Biochemist: The target is a minor capsid protein from Bacillaceae, possibly just one domain of it, and the binder is an 83-residue minibinder.

Target sequence: MIKPIPKRVLIHEVTYEEYAGNDGWGESYKEPVTLSNVLVQPVSNITRSNTAEEKIFKSLLFFDVVNSYASAEFTFTEKSKVTFEGQVMTVSKVNPCYAFTLHHYEVELT

Starting binder: DDDEDDEELRNILLSLFRRIIERNNLSDAQRKEAEGWIAKIEAAGDDESAVISYARQFLSYLKENGLDDDPRFKIIEAYLEDV

A model of the two together, with the target as the first chain:
């Protein structure tokens, strides 16, 4: 039996809009999907304490293949949008993580 | 099928620990110590009690060295609470 990431740390919910390519009118995205029971943790990349100087937001999203839930079919794709607590971020890297089989995803957001 | 379950926790913890040390800037001494803990967990094989014991000690080491702000730290803690 897979030992999923314990549900008690998967306390977040996001809106995910899968990147669908450029159609000549700009970037396009698929219908929004709600991803529940995920963990979103900001990674402090602020190199200075000043409010506006060189702030870089980078977060990690954890999606467990057993305990996380999606309201519709989706695929983690680079350039997709993730909205968390009103803040829109972009998927920069998708890291599938395996034990014996696919166990969870670590998704880098910028 | 139950053999995979016996080693699954070890593999998950190793994956999470390796990501912590890969993603953070460790000194040479910190890297050597961290690799030592990883080697102990690898060597524990299917001995889940040893895996848990070494993982707890490695978490203490990471905390003492300021690496407990990585999100994977709290995930590992949650796994170890459930055992």
């Amino acid at each position: 039996m897979i030992k999923p990431i314990p549900k008690r740390v998967l306390i977040h919910e996001v809106t995910y809009e899968e990147y669908a390519g450029n159609d000549g009118w700009g970037e396009s995205y698929k219908e929004p999907v709600t991803l529940s029971n995920v963990l979103v943790q900001p990674v402090s990349n602020i190199t200075r304490s000043n409010t506006a100087e060189e702030k870089i937001f980078k977060s990690l999203l954890f999606f467990d293949v057993v305990n996380s839930y999606a309201s519709a079919e989706f695929t983690f794709t680079e350039k997709s949008k993730v909205t968390f607590e009103g803040q829109v971020m972009t998927v920069s890297k998708v890291n599938p993580c395996y034990a014996f089989t696919l166990h969870h995803y670590e998704v880098e957001l910028t | 099928d139950d053999d995979e379950d016996d080693e699954e926790l070890r593999n998950i913890l190793l994956s999470l620990f390796r990501r912590i040390i890969e993603r953070n800037n460790l000194s040479d001494a910190q890297r050597k110590e961290a690799e030592g803990w990883i080697a102990k967990i690898e060597a524990a094989g299917d001995d889940e009690s040893a895996v848990i014991s070494y993982a707890r000690q490695f978490l203490s080491y990471l905390k003492e060295n300021g690496l407990d702000d990585d999100p994977r730290f709290k995930i590992i803690e949650a796994y170890l609470e459930d055992v």

Where does the binder sit?

Structural biologist: Across the target's N-terminal stretch, a strand surface bearing L39, F62 and E106, and the loop carrying A99 and F100. The binder uses its own N-terminal loop and helices 1 and 4. All structures and outcomes here are computed, not measured.

Biochemist: Each mutant is compared with the baseline, the best design so far. Do R23F and Y79D together compromise binding?

Structural biologist: Yes, predicted binding is far worse. In helix 4, binder Y79 lies along target K3 to P6, hydrogen bonding to that backbone and to H103. Aspartate reaches only target I2 and K3, and the pose shifts. Binder F23, in helix 1, finds target F57, where arginine had no stable partner. Losing the tyrosine is the likelier cause, though neither edit is isolated.

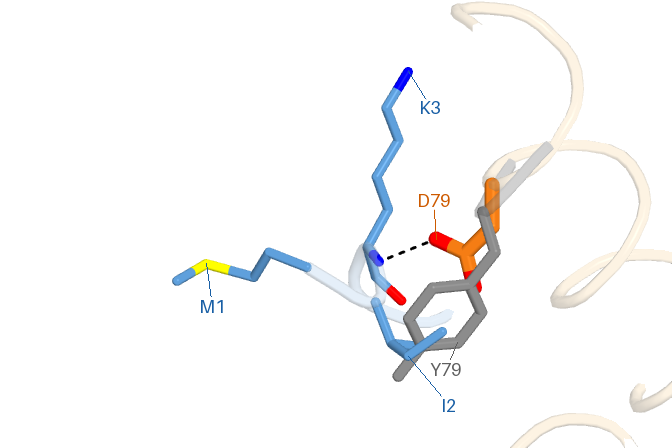
Y79D near target M1, I2 and K3, with the old binder overlaid on the new pose, the old side chain gray, the new one orange and target residues blue. The close-ups each come from a single predicted structure, whose polar contacts are dashed; the text follows the consensus of the predictions, so the two can differ.

Biochemist: After L9M, does the binder attach better?

Structural biologist: No, it is predicted to attach less well. Either side chain rests on target K3 from helix 1, but binder E8 loses its hydrogen bond to the K3 backbone while gaining contact with target A99. Flexible methionine may support this stretch less firmly.

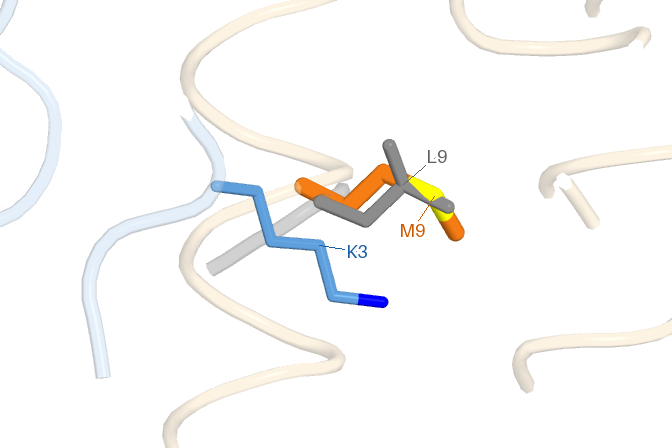
L9M beside target K3.

Biochemist: Would N11E hurt how the binder sticks?

Structural biologist: No, it is expected to help. In helix 1, asparagine touches target A99, while the longer glutamate also reaches F100. Binder S15 gains a hydrogen bond to the target Y98 backbone, though binder I12 leaves A99. Better coverage of that loop may explain the gain. N11E joins the baseline.

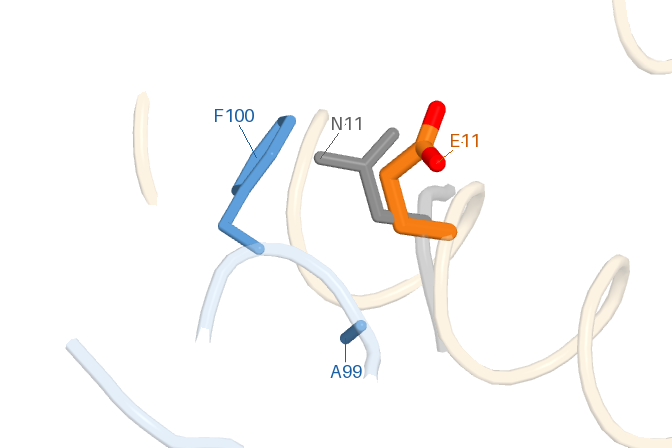
N11E with target A99 and F100.

Biochemist: Does the E8K mutant retain, exceed or fall short of the baseline's binding?

Structural biologist: It falls short in the prediction. From the binder's opening loop, E8 lies against target M1, I2, K3 and F100, whereas lysine keeps only I2 and F100. A positive charge is plausibly unwelcome beside target K3.

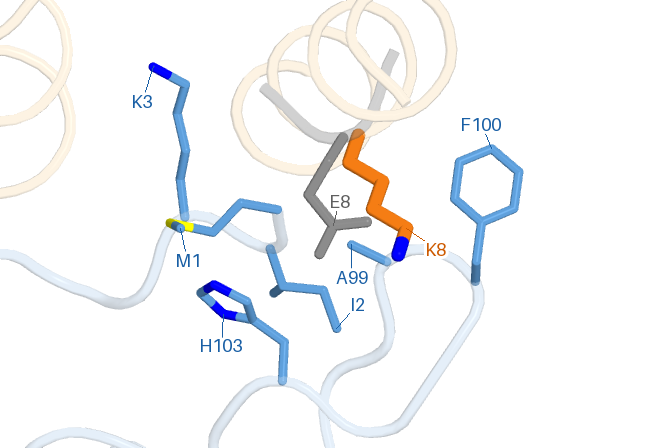
E8K among target M1, I2, K3 and F100.

Biochemist: Do E8M and R19H compromise binding?

Structural biologist: Yes, modelled binding weakens. Binder M8 gives up target M1 and I2 and picks up A99. In helix 1, binder R19's salt bridge to target E106 becomes a hydrogen bond from the shorter, mostly neutral histidine. Either edit could be responsible.

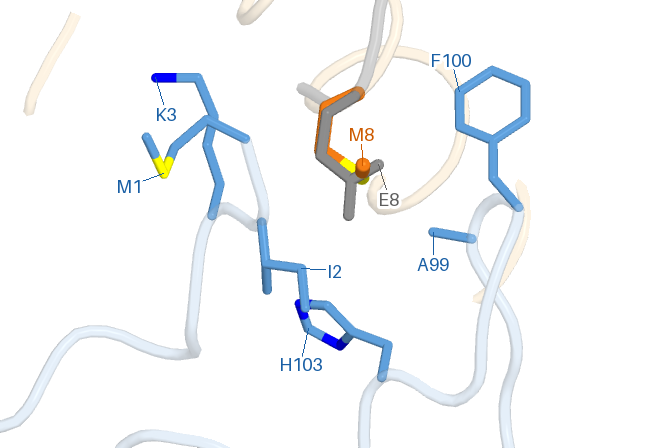
E8M with target M1, I2, K3, A99 and F100.

Biochemist: With E7K and E81F, is attachment better than before?

Structural biologist: No, it is predicted to be poorer. Binder loop position 7 touches target F100 either way, but in helix 4, E81's salt bridge to target R8 gives way to a glancing phenylalanine contact. I suspect the lost charge pair, although the reversed charge at 7 may contribute.

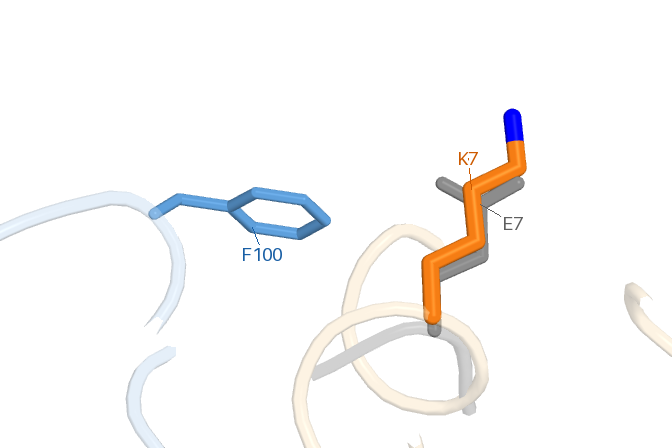
E7K next to target F100.

Biochemist: Would E8Y with D82W hurt?

Structural biologist: Yes, the pair is predicted to hurt. Binder Y8 keeps target M1, I2 and F100 but loses K3. In helix 4, tryptophan only grazes target P6, where D82 formed a salt bridge with target R8. Binder A78's backbone hydrogen bond to that arginine also disappears. The edits' effects can't be separated here.

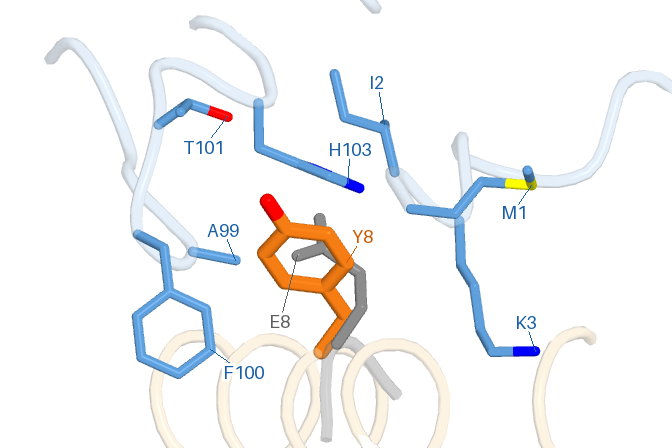
E8Y amid target M1, I2, K3 and F100.

Biochemist: Does binder S49D retain, exceed or fall short of baseline binding?

Structural biologist: It retains the predicted binding. Neither side chain at this helix 3 position steadily engages the target, so the baseline keeps serine.

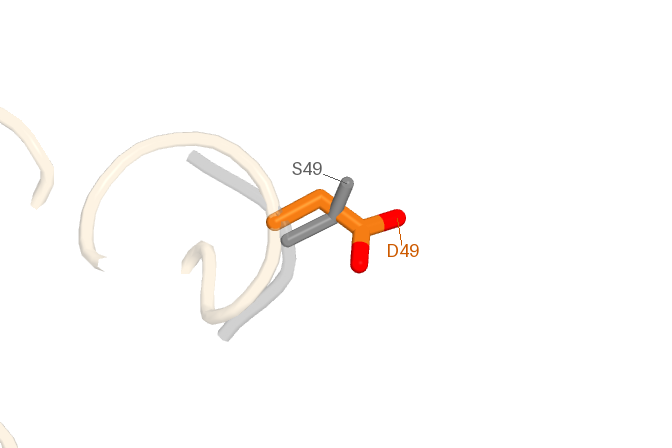
S49D, with no target residue near enough to draw.

Biochemist: Does D82S alone compromise binding?

Structural biologist: Yes, computed binding drops. Serine loses the salt bridge with target R8 and merely brushes P6. Together with the tryptophan mutant, this suggests that binder position 82 needs its negative charge.

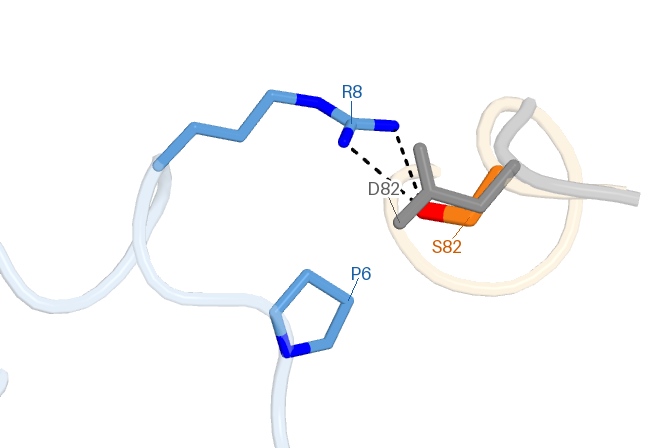
D82S beside target P6 and R8.

Biochemist: Does the binder attach better after D69Q?

Structural biologist: No, it is expected to attach about as before. Both side chains hydrogen bond from a binder loop to target S44, which requires no charge. Binder S15's bond to target Y98 vanishes without evident cost. The baseline stands.

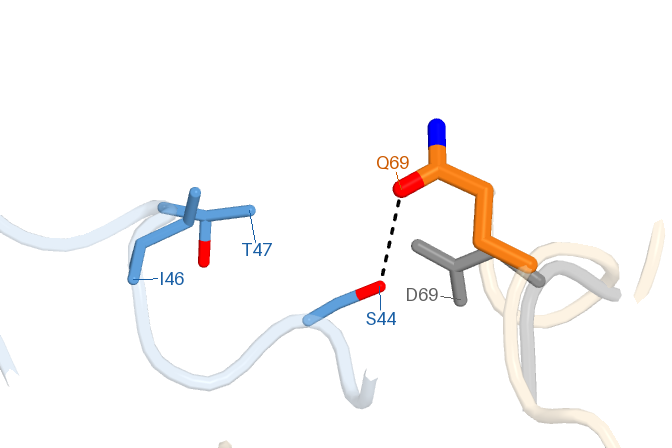
D69Q near target S44, I46 and T47.

Biochemist: Would I52V hurt its grip?

Structural biologist: No, likely no real effect, by the prediction. The edit trims a methyl group from helix 3, and neither residue has a lasting target contact. Isoleucine stays.

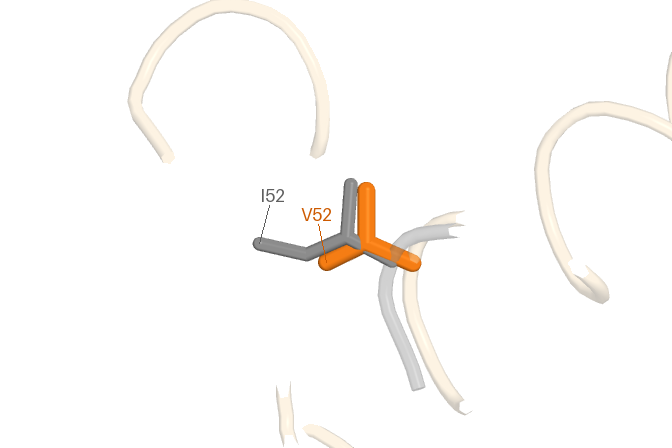
I52V, with no target residue within drawing range.

Biochemist: Does the mutant with S15V and R23E retain, exceed or fall short of baseline binding?

Structural biologist: It is predicted to exceed it. In helix 1, valine trades serine's hydrogen bond to the target Y98 backbone for nonpolar contact with A99. Binder R23, in this baseline, pairs with target E108 but sits near positive K93. Glutamate instead pairs with target K55 but sits near negative E108. Each arrangement mixes attraction and repulsion, and neither edit can take sole credit. Both enter the baseline.

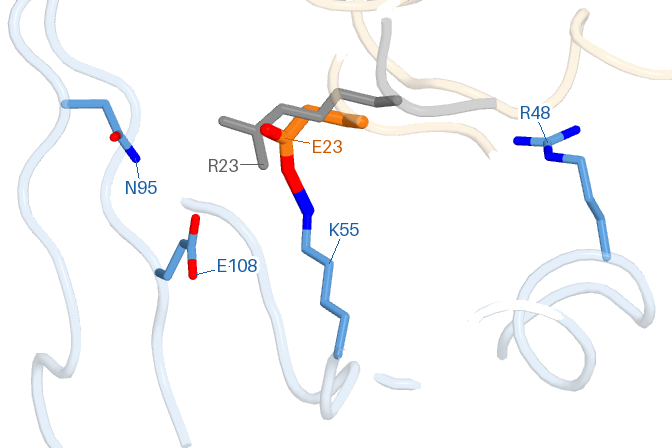
R23E among target R48, K55, N95 and E108.

Biochemist: Do D5E and E23I compromise binding?

Structural biologist: Yes, in the prediction they do. Binder loop residue 5 keeps its salt bridge with target K3 but no longer nestles against it. Binder I23 loses the bridge to target K55 and only skims N45, F57 and E108. A hydrophobic residue may suit that largely polar patch poorly, but D5E could share the blame.

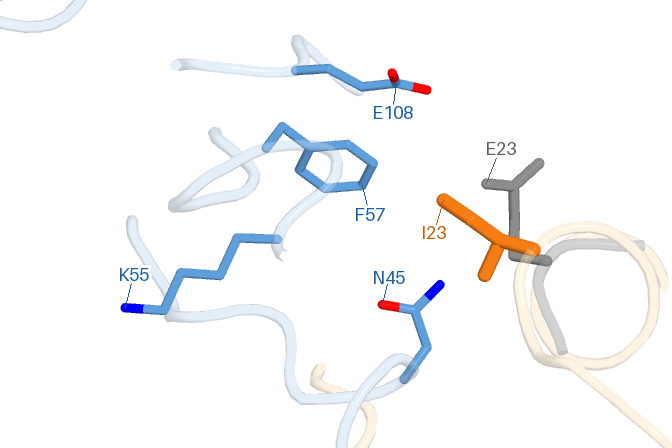
E23I with target N45, K55, F57 and E108.

Biochemist: Is attachment better after N25P?

Structural biologist: No, modelled attachment is about the same. Neither residue in this binder loop holds a consistent target contact here. Proline seems tolerated but isn't kept.

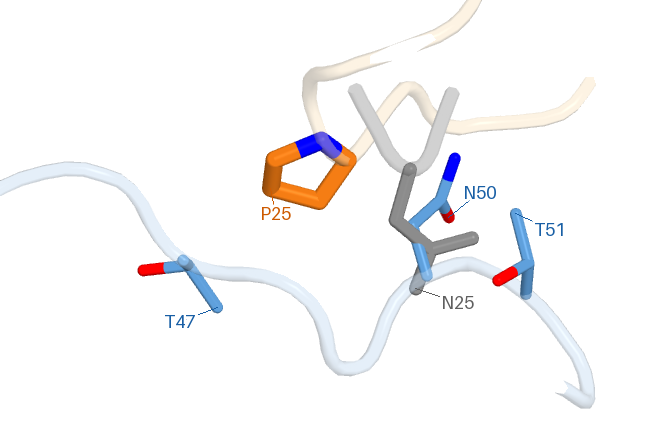
N25P near target T47, N50 and T51.

Biochemist: Would E8A with R72H hurt?

Structural biologist: No, no real effect is predicted. Alanine loses binder E8's hydrogen bonds to the target M1 and I2 backbone and makes only faint contact. In helix 4, histidine still rests on target F62 and E106, with a hydrogen bond replacing arginine's salt bridge. Binder R19 adds packing against E106, perhaps compensating. Neither edit is carried forward.

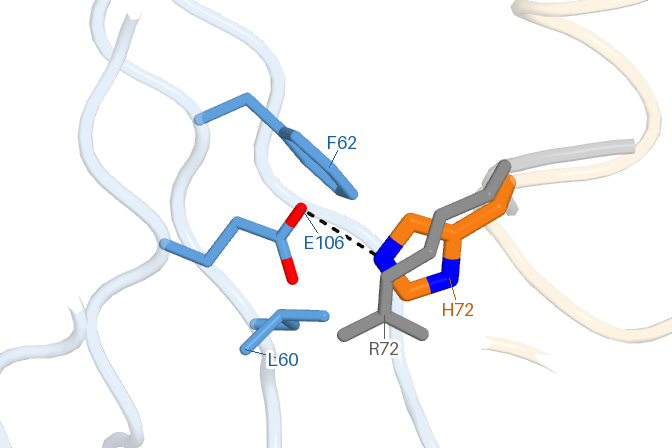
R72H against target L60, F62 and E106.

Biochemist: Does E8D retain the baseline's binding, exceed it or fall short?

Structural biologist: It is computed to retain it. The shorter acid loses target F100 and the hydrogen bond to I2, but still touches M1 and I2 and bonds to the M1 backbone. Glutamate's reach appears dispensable, though it stays in the baseline.

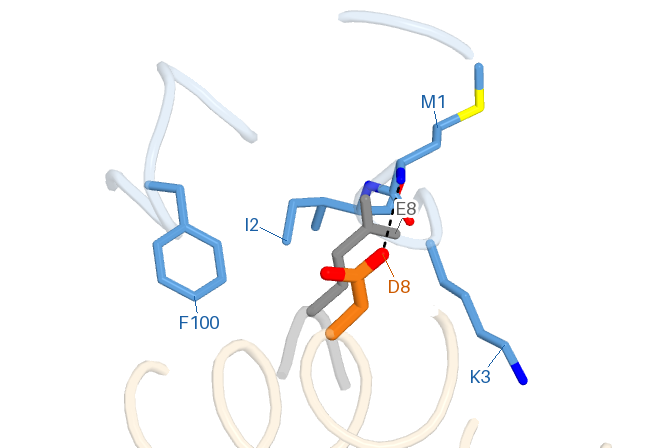
E8D beside target M1, I2, K3 and F100.

Biochemist: Does I12A compromise binding?

Structural biologist: No, it's a predicted improvement. In helix 1, isoleucine touches target I2, K3 and H103, and alanine only K3. However, binder E8 gains a backbone-to-backbone hydrogen bond with target K3, binder E11 reaches target I2, and binder V15 reaches target Y98. Some contacts go, including binder E7's with target F100 and binder E11's with target A99. A small, helix-favoring residue may let its neighbors settle closer. I12A joins the baseline.

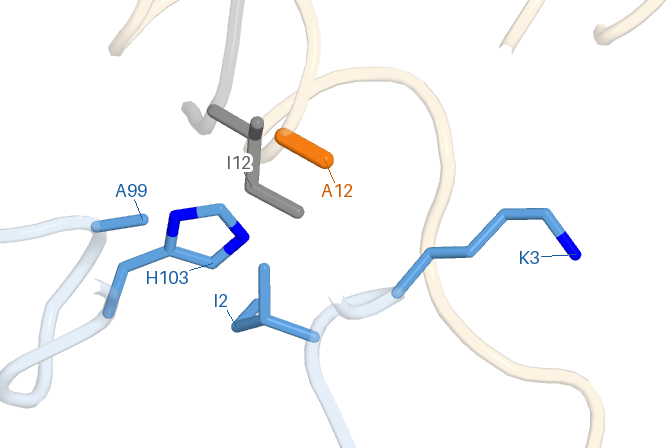
I12A among target I2, K3, A99 and H103.

Biochemist: After N25P with S27T, does it attach better?

Structural biologist: No, about as before in the prediction. Both sit in a binder loop. Proline loses the contact N25 now makes with target N50, apparently at little cost, and position 27 has no regular partner either way. Neither is kept.

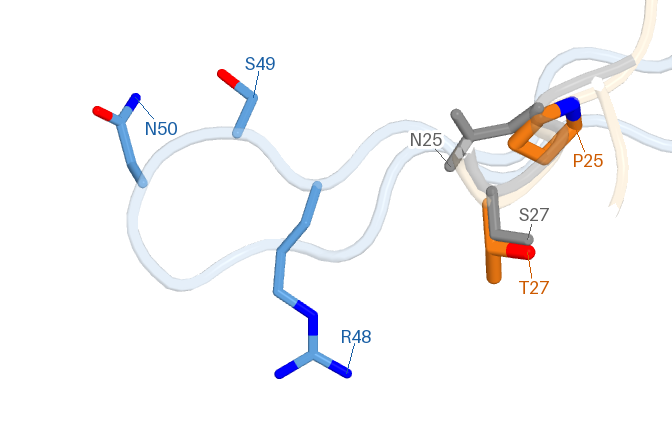
N25P and S27T near target R48, S49 and N50.

Biochemist: Which design is best overall?

Structural biologist: The one carrying N11E, I12A, S15V and R23E. It is predicted to bind far better than the start, with a confidently modelled interface.

Final binder: DDDEDDEELREALLVLFRRIIEENNLSDAQRKEAEGWIAKIEAAGDDESAVISYARQFLSYLKENGLDDDPRFKIIEAYLEDV

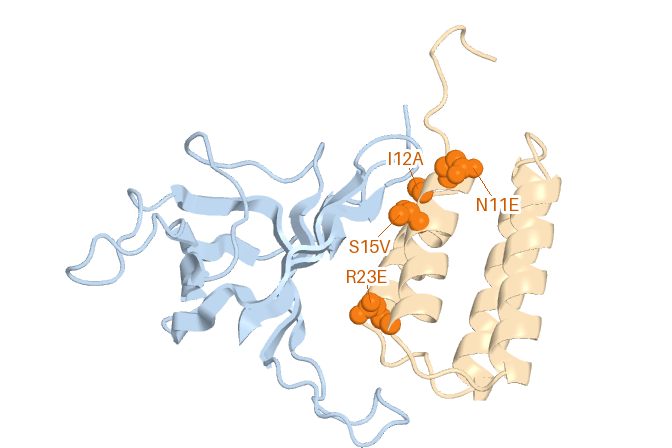
The whole final complex, with the target pale blue, the binder pale orange and side chains that differ from the start as orange spheres.

Biochemist: So what does this target want from a binder?

Structural biologist: On helix 4, the predictions favor tyrosine at 79, offering packing and hydrogen bonds along target K3 to P6, and acids at 81 and 82 facing target R8. The evidence is cleanest for 82. Binder P71 and I75 cover the hydrophobic patch around target F62, though no edit tests them. Binder R19 and R72 pair with target E106, and histidine at 72 is tolerated alongside E8A.

On helix 1, they favor leucine at 9, glutamate at 11 and a small alanine at 12, fitting between the target's N-terminus and its F100 loop. Valine at 15, lying against target C97 to A99, is favored together with glutamate at 23, although the latter's bridge to target K55 is absent from the final model.

They argue against lysine at binder position 8, where aspartate is acceptable, against methionine at 9, and against removing the acid at 82. With less certainty, because those edits come paired, they also disfavor histidine at 19, hydrophobic residues at 23 or 81, and especially aspartate at 79.